How does an antibody grip a mostly helical surface where charged side chains surround a patch of hydrocarbon? Burying the hydrocarbon is generally rewarding, but charges stripped of water need new partners. That is the problem posed by this type II toxin-antitoxin mRNA interferase toxin, of the RelE/StbE family, from Candidatus Uhrbacteria.

Target: MYVIVPSKRFRRQVKQLRKADSKLLDQLNGAIETLRLGKTLPRQNNDHSLMGSMRKFRECHIAPDWLLIYRKDEKVLLLELTATGTHTKLFD

Starting antibody Fv: VH: EVQLQESGAELMKPGASVKISCKATGYTFTSSNMEWIKQRPGHSLEWIGEINPGYEYTYYNEKVKGKVTFTADASSNTAYMQLSSLTSEDSAVYYCARIPPAESYWGQGTTLTVSS VL: DIELTQSPATLSVTPGDSVSLSCRASQSISDNLHWYQQKSHESPRLLIKYASTLQSGIPSRFSGSGSGTDFTLSINSVETEDFGVYFCQQNKGVPFTFGGGTKLDIK

Folding the sequences together gives this model.
Amino acid sequence: MYVIVPSKRFRRQVKQLRKADSKLLDQLNGAIETLRLGKTLPRQNNDHSLMGSMRKFRECHIAPDWLLIYRKDEKVLLLELTATGTHTKLFD
Amino acid sequence: EVQLQESGAELMKPGASVKISCKATGYTFTSSNMEWIKQRPGHSLEWIGEINPGYEYTYYNEKVKGKVTFTADASSNTAYMQLSSLTSEDSAVYYCARIPPAESYWGQGTTLTVSS
Amino acid sequence: DIELTQSPATLSVTPGDSVSLSCRASQSISDNLHWYQQKSHESPRLLIKYASTLQSGIPSRFSGSGSGTDFTLSINSVETEDFGVYFCQQNKGVPFTFGGGTKLDIK
């Protein structure tokens, strides 16, 4: 299936997630596994493409205000884990 | 059918390093965090930290930072914990485990004895 | 760090007695409290997760209650196989922590 490529930013932000809510990390891990297998995320994750110059990236909701930003390269089967965090920290 | 199999007991001298292994079977190794837990004789359990072997996330208890390094090999479904600069305070049983919210499974424990 | 204080440290009972074990957190952890049993020379076994959810394969004589800071593990009619050490563990915040344990001994 897909080979996972975590960014340096993502690795740092996962530690922030663990500090913020101990249960959410397991939800993040479940979403990443679904994506790694090439499967569609459940509707509640609200998985969708970003806009404009970021349209190669996707976002999904691990919790109402905790996001995963990722990109799939289907040609070489890479799953790039770009960032994770609150909407404010990622976009504002 | 989930099993966590740890490496065998270790007898070590102070100042040495040791690497304890934990081989996982019966679940998707890369999808879940592996926890490491220390238990000294007559003491409670102490959380050392965790690794996600899929994207190599690690988190260490501040009390063991600099002492411990976690690694994993996804091709062999094996997690590792290396302890460095051993002292008698490191003598303990070391568990690899999964804990809530994950379904709970524990290795059999690896006894480490550090003697002068 | 969130400290968990278990009491009593040791509890001596006769089989058939009913017992309650206390775990108190230094700050509110909501329902993020789990109970383990550890018998001599064995790994811990999860009994109760999230304060009150009994795990599959655990006898119904075990039950858990509480939220916030005060938690109780109850064993109705203790059996000889129940002797050992009981630990509480919190996963509200890192570092995850365990209580000091309650040893359940035969009288």
């Amino acid at each position: 299936m897909y080979v996972i490529v975590p960014s340096k930013r993502f690795r740092r932000q996962v530690k922030q997630l663990r500090k913020a809510d101990s249960k959410l990390l397991d939800q993040l891990n479940g979403a990443i596994e679904t994506l790694r297998l090439g499967k569609t995320l459940p509707r509640q994750n609200n998985d969708h493409s970003l806009m404009g110059s970021m349209r190669k990236f996707r976002e999904c909701h691990i919790a109402p205000d905790w996001l995963l930003i990722y990109r799939k390269d289907e040609k070489v089967l890479l799953l790039e884990l770009t960032a994770t965090g609150t909407h404010t920290k990622l976009f504002d | 059918e989930v099993q966590l199999q740890e490496s065998g007991a270790e007898l070590m001298k102070p100042g040495a390093s040791v690497k304890i292994s934990c081989k996982a079977t019966g679940y998707t190794f890369t999808s879940s965090n592996m926890e490491w837990i220390k238990q000294r004789p007559g003491h409670s359990l102490e959380w050392i930290g965790e690794i996600n072997p899929g994207y190599e996330y690690t988190y260490y208890n501040e009390k063991v930072k600099g002492k411990v390094t976690f690694t994993a090999d996804a091709s062999s479904n094996t997690a590792y914990m290396q302890l460095s600069s051993l002292t008698s305070e490191d003598s303990a049983v070391y568990y690899c485990a999964r804990i809530p919210p994950a379904e709970s499974y524990w290795g059999q424990g690896t006894t480490l004895t550090v003697s002068s | 760090d969130i400290e968990l204080t278990q009491s009593p440290a040791t509890l001596s009972v006769t089989p058939g007695d009913s017992v309650s074990l206390s775990c108190r957190a230094s700050q509110s952890i909501s329902d993020n409290l789990h109970w383990y049993q550890q018998k001599s020379h064995e790994s811990p076994r999860l009994l109760i997760k999230y304060a009150s959810t009994l795990q599959s394969g655990i006898p119904s004589r075990f039950s858990g209650s509480g939220s916030g800071t005060d938690f109780t593990l109850s064993i109705n009619s203790v059996e000889t196989e129940d002797f050992g050490v009981y630990f509480c563990q919190q996963n509200k915040g890192v570092p995850f922590t365990f209580g000091g344990g309650t040893k359940l001994d035969i009288k």

All structures and outcomes here are computed, with each mutation judged by how a model scores the predicted interface. Numbering is sequential along each chain. Binder residues are marked heavy or light, and the rest are the target's. Each round modifies the reference, the best design so far.

What does F to Y at light position 96 do? The calculation disfavors it. In CDR-L3, the phenylalanine packs against R18 and S22, whereas tyrosine hydrogen-bonds to R18. The new bond apparently does not compensate for the lost packing.

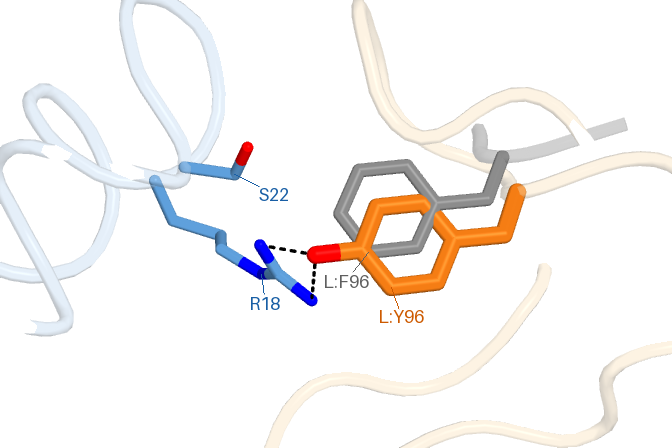
F to Y at light position 96, old side chain gray and new orange, with target R18 and S22 in blue. These views use one predicted model apiece and draw its polar contacts as dashes; only those that persist from model to model count as bonds in the text.

How about Y to W at heavy position 55, with K to H at light position 92? Predicted affinity rises, and this becomes the reference. In CDR-H2, tryptophan keeps the hydrogen bond to N29 and the packing on P6, F10, V14 and I32, reaching I4 while leaving L81. Heavy T30 gains hydrogen bonds to E33 and R36. Either residue at light 92 only grazes the target. The larger ring plausibly suits the hydrophobic patch, but this round cannot separate the mutations.

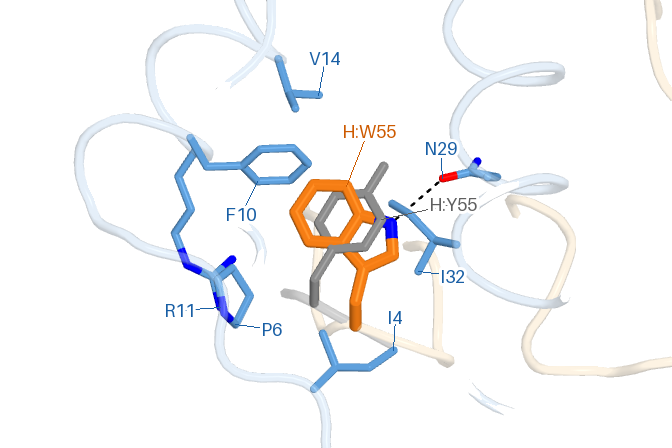
Y to W at heavy position 55, with target I4, P6, F10, V14, N29 and I32.

What follows from S to T at heavy position 31? The variant is inferior by the score. Both side chains rest against E33 from CDR-H1, so the added methyl finds no new partner. Light N32 loses a hydrogen bond to S22, though the contacts do not show why.

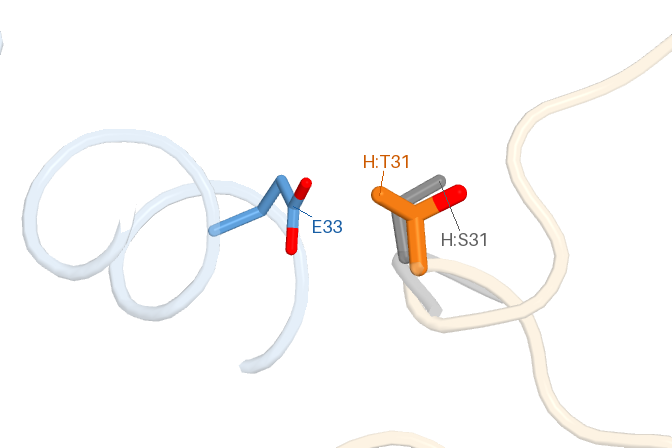
S to T at heavy position 31, beside target E33.

And N to S at light position 91? The calculation favors it, so it is carried forward. Asparagine only brushes S22, while serine makes a backbone hydrogen bond to it. In CDR-H3, heavy P101 gains packing on S22 and heavy A102 a backbone hydrogen bond to D26. The smaller residue may let these loops settle against the helix.

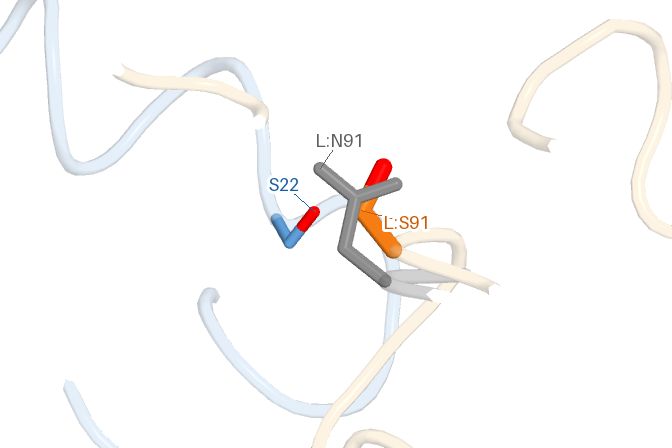
N to S at light position 91, beside target S22.

What happens with W to Y at heavy position 55 alone? Predicted affinity falls. Tyrosine regains L81 but loses I4, and the heavy T30 bonds to E33 and R36 disappear, as does the backbone bond from heavy E56 to R11. This isolates an advantage for tryptophan in this background, perhaps through its reach and the placement of neighboring loops.

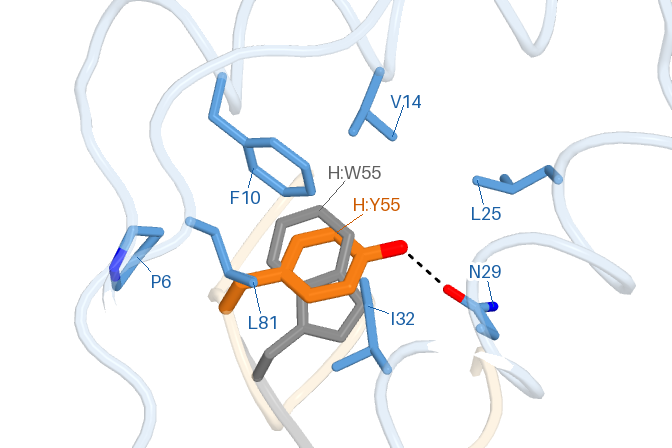
W to Y at heavy position 55, with target P6, F10, V14, N29, I32 and L81.

How does the design respond to E to D at heavy position 50, Y to L at heavy position 57 and N to H at light position 32? It is far inferior by the score. Originally heavy E50 forms a salt bridge with R18, heavy Y57 covers V14 and L25, and light N32 skims K23. The variant cannot be placed reliably, so no particular contact can be blamed.

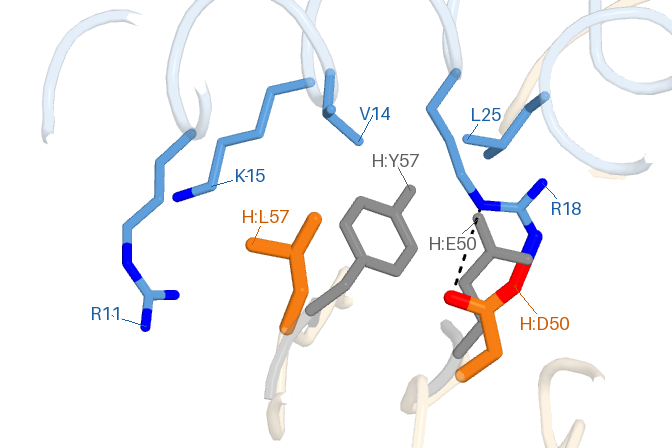
Y to L at heavy position 57 and E to D at heavy position 50, with target V14, K15, R18 and L25.

What if E to D at heavy position 50 comes with A to I at heavy position 102? Predicted affinity falls sharply. Aspartate still pairs with R18, while isoleucine trades alanine's backbone hydrogen bond to D26 for packing against it. The heavy-chain bonds to R11 and R36 also go. A shorter acid could pull the binder out of position, or hydrocarbon could sit poorly against a carboxylate.

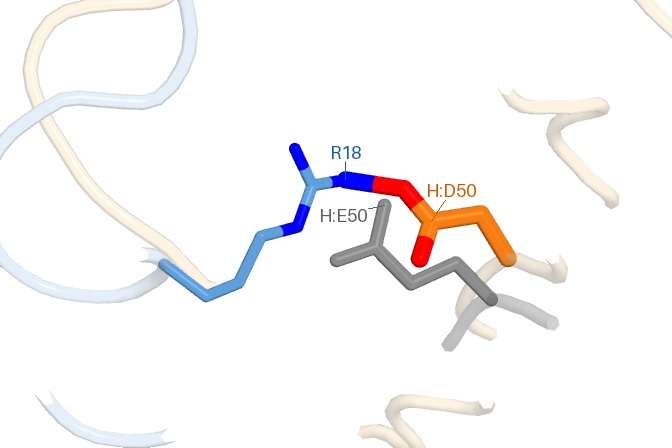
E to D at heavy position 50, beside target R18.

What comes of Y to F at heavy position 57, Y to G at heavy position 59 and F to L at light position 96? The calculation strongly disfavors them. Heavy F57 keeps V14 and exchanges L25 for K15 and R18. Glycine gives up the packing on K15 and K19, and leucine leaves S22 and hardly reaches R18. Rings can lie along the hydrocarbon stems of lysine and arginine, so losing them is a plausible cost, though no mutation is isolated.

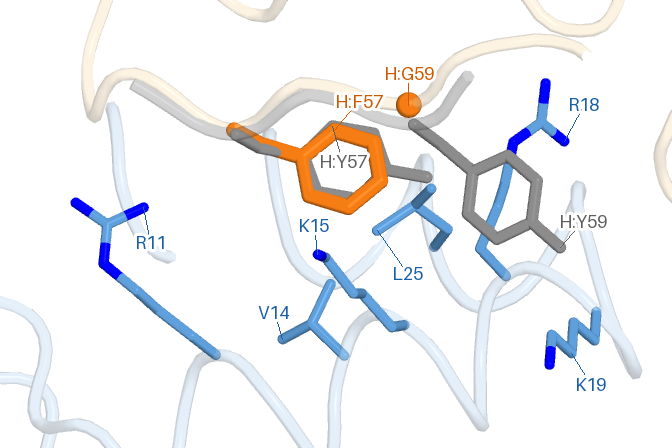
Y to F at heavy position 57 and Y to G at heavy position 59, with target V14, K15, R18 and K19.

What is the effect of N to S at heavy position 33? Predicted affinity drops steeply. The CDR-H1 asparagine hydrogen-bonds to N29, which serine seems too short to engage. Bonds to R18, D26 and R36 vanish elsewhere, suggesting that asparagine helps seat the whole interface.

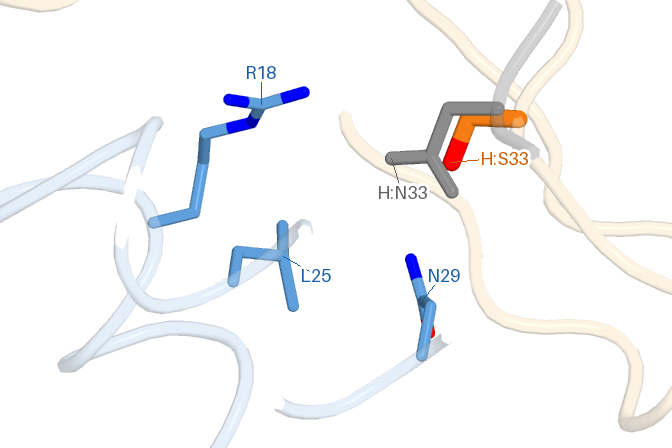
N to S at heavy position 33, with target R18, L25 and N29.

And Y to V at light position 50? By the score it is far inferior. The CDR-L2 tyrosine lies against K23, whereas valine makes no lasting contact. Neighboring CDR-H3 contacts with S22 and D26 go too, so the ring probably supports this edge of the interface.

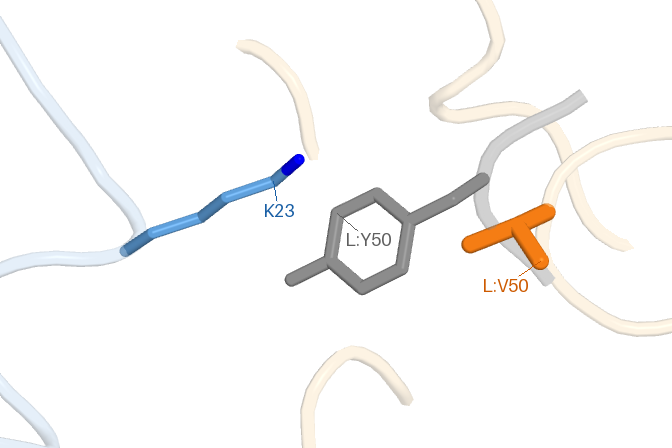
Y to V at light position 50, beside target K23.

What about S to L at heavy position 31, W to Y at heavy position 55 and H to K at light position 92? The combination is superior by the score and becomes the reference. Where serine meets only E33, leucine adds I4, I32 and a backbone hydrogen bond to N29. Tyrosine retains F10, V14 and the N29 bond, and light 92 stays peripheral. Heavy T28 replaces heavy T30 in bonding to E33 and R36. Since tyrosine alone was disfavored, leucine may be compensating by covering I4 and I32, formerly tryptophan's partners, although a contribution from lysine cannot be excluded.

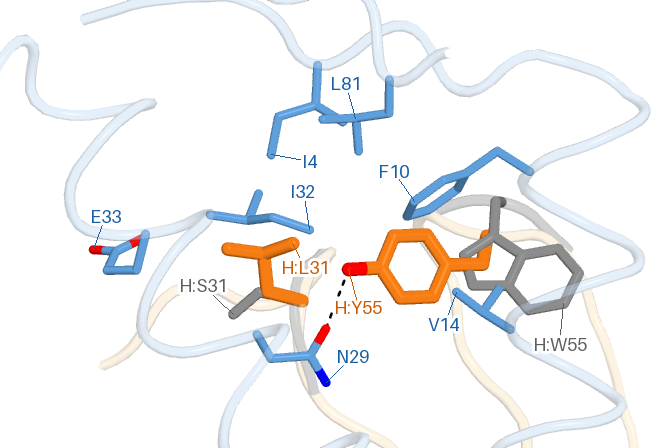
W to Y at heavy position 55 and S to L at heavy position 31, the old binder overlaid on the new pose, with target I4, F10, V14, N29, I32 and E33.

How do N to Y at heavy position 33 and Y to N at heavy position 55 fare? The calculation disfavors the pair. Heavy 33, which now packs on R18, adds L25 as tyrosine. Asparagine at heavy 55 loses hold of F10, V14 and N29. New light-chain hydrogen bonds to A20 and S22 apparently cannot offset the changes, which include uncovering the hydrophobic patch.

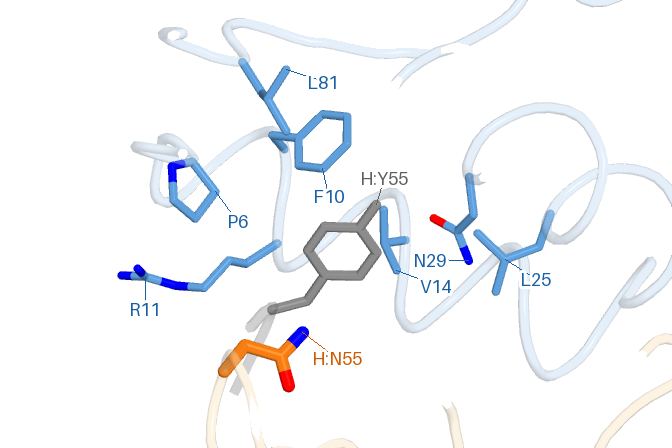
Y to N at heavy position 55, with target F10, V14, L25 and N29.

What results from L to V at heavy position 31 with Y to D at heavy position 55? Predicted affinity falls a long way, and no trustworthy pose emerges. The original residues together cover I4, F10, V14 and I32. Shortening one and charging the other would be expected to suit that nonpolar surface poorly, but their shares are unknown.

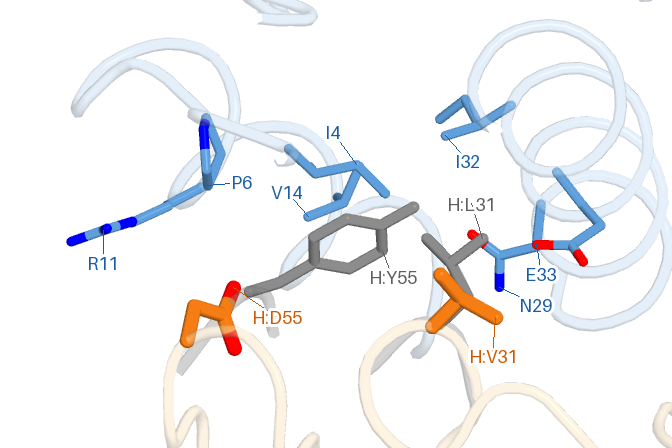
Y to D at heavy position 55 and L to V at heavy position 31, overlaid on the earlier pose, with target I4, V14, N29 and I32.

What of N to W at heavy position 33, Y to E at heavy position 57 and F to T at light position 96? The calculation disfavors them heavily. All the original residues pack on R18, and heavy Y57 also covers V14 and K15. The changes may dismantle the arginine's surroundings, but without a dependable pose this remains conjecture.

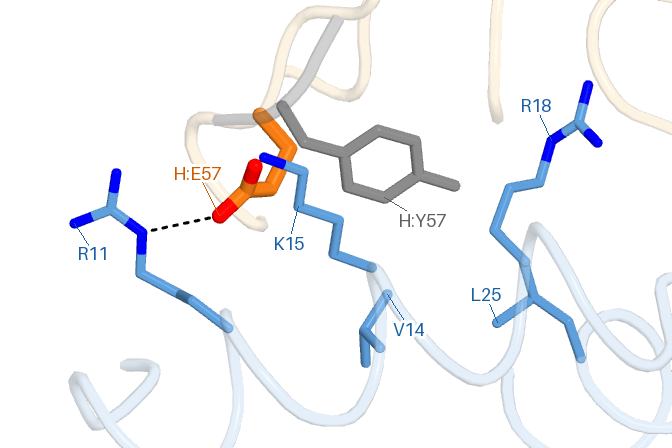
Y to E at heavy position 57, with target V14, K15 and R18.

How does Y to E at heavy position 59 work with P to H at heavy position 101? The pair is far inferior by the score. Glutamate forms salt bridges with K15 and K19, replacing tyrosine's packing on K15, R18 and K19 and its hydrogen bond to the K15 backbone. Histidine keeps proline's contacts with S22 and D26, loses K23 and bonds to R18. Exposed salt bridges may be worth less than the ring, or the loop may need proline's rigidity.

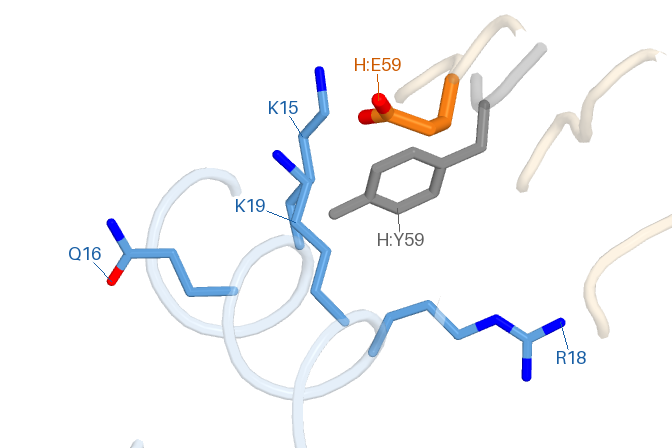
Y to E at heavy position 59, with target K15, R18 and K19.

What does G to V at heavy position 54 do? Predicted affinity rises, and valine is kept. Glycine only grazes P6, whereas valine packs on I4. Heavy F29 also gains I4 and R36, while heavy T28 loses its bonds to E33 and R36. Extra hydrophobic burial appears to outweigh those polar contacts.

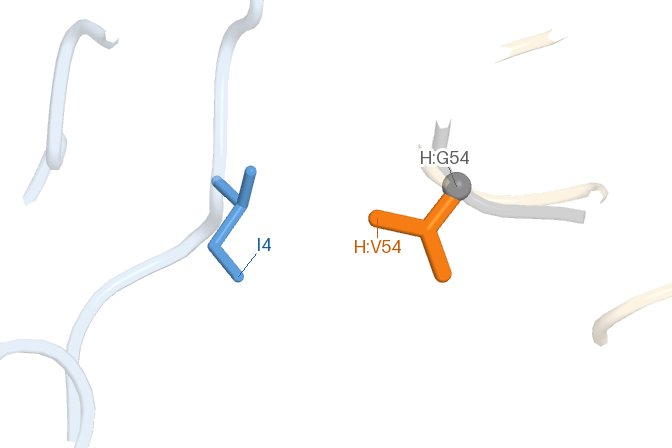
G to V at heavy position 54, beside target I4.

This design is the best overall, far superior to the start by the score and with a confidently predicted interface. Its net mutations are S to L at heavy position 31, G to V at heavy position 54 and N to S at light position 91.

Final design: VH: EVQLQESGAELMKPGASVKISCKATGYTFTLSNMEWIKQRPGHSLEWIGEINPVYEYTYYNEKVKGKVTFTADASSNTAYMQLSSLTSEDSAVYYCARIPPAESYWGQGTTLTVSS VL: DIELTQSPATLSVTPGDSVSLSCRASQSISDNLHWYQQKSHESPRLLIKYASTLQSGIPSRFSGSGSGTDFTLSINSVETEDFGVYFCQQSKGVPFTFGGGTKLDIK

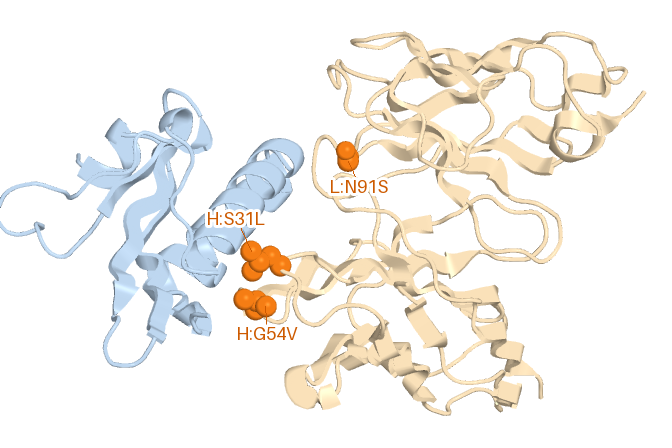
The final complex, target pale blue and binder pale orange, with side chains that differ from the start as orange spheres.

The predictions favor covering the target's I4, F10, V14 and I32 with nonpolar side chains: heavy F29, L31 and V54, and an aromatic at heavy 55 that also hydrogen-bonds to N29. Which aromatic does better depends on the rest of the design. Along K15, R18, K19 and K23, they favor keeping the rings of heavy Y57, heavy Y59, light F96 and light Y50, alongside salt bridges from heavy E35 and E50 to R18, heavy E56 to R11 and light D31 to K23. Near S22 they prefer a small serine at light 91.

The clearest things to avoid, each tested alone, are shortening heavy N33, replacing light Y50 with valine and adding a hydroxyl to light F96. Combined mutations also argue, less directly, against shortening heavy E50 or trading interface rings for small or acidic residues, even where new salt bridges form.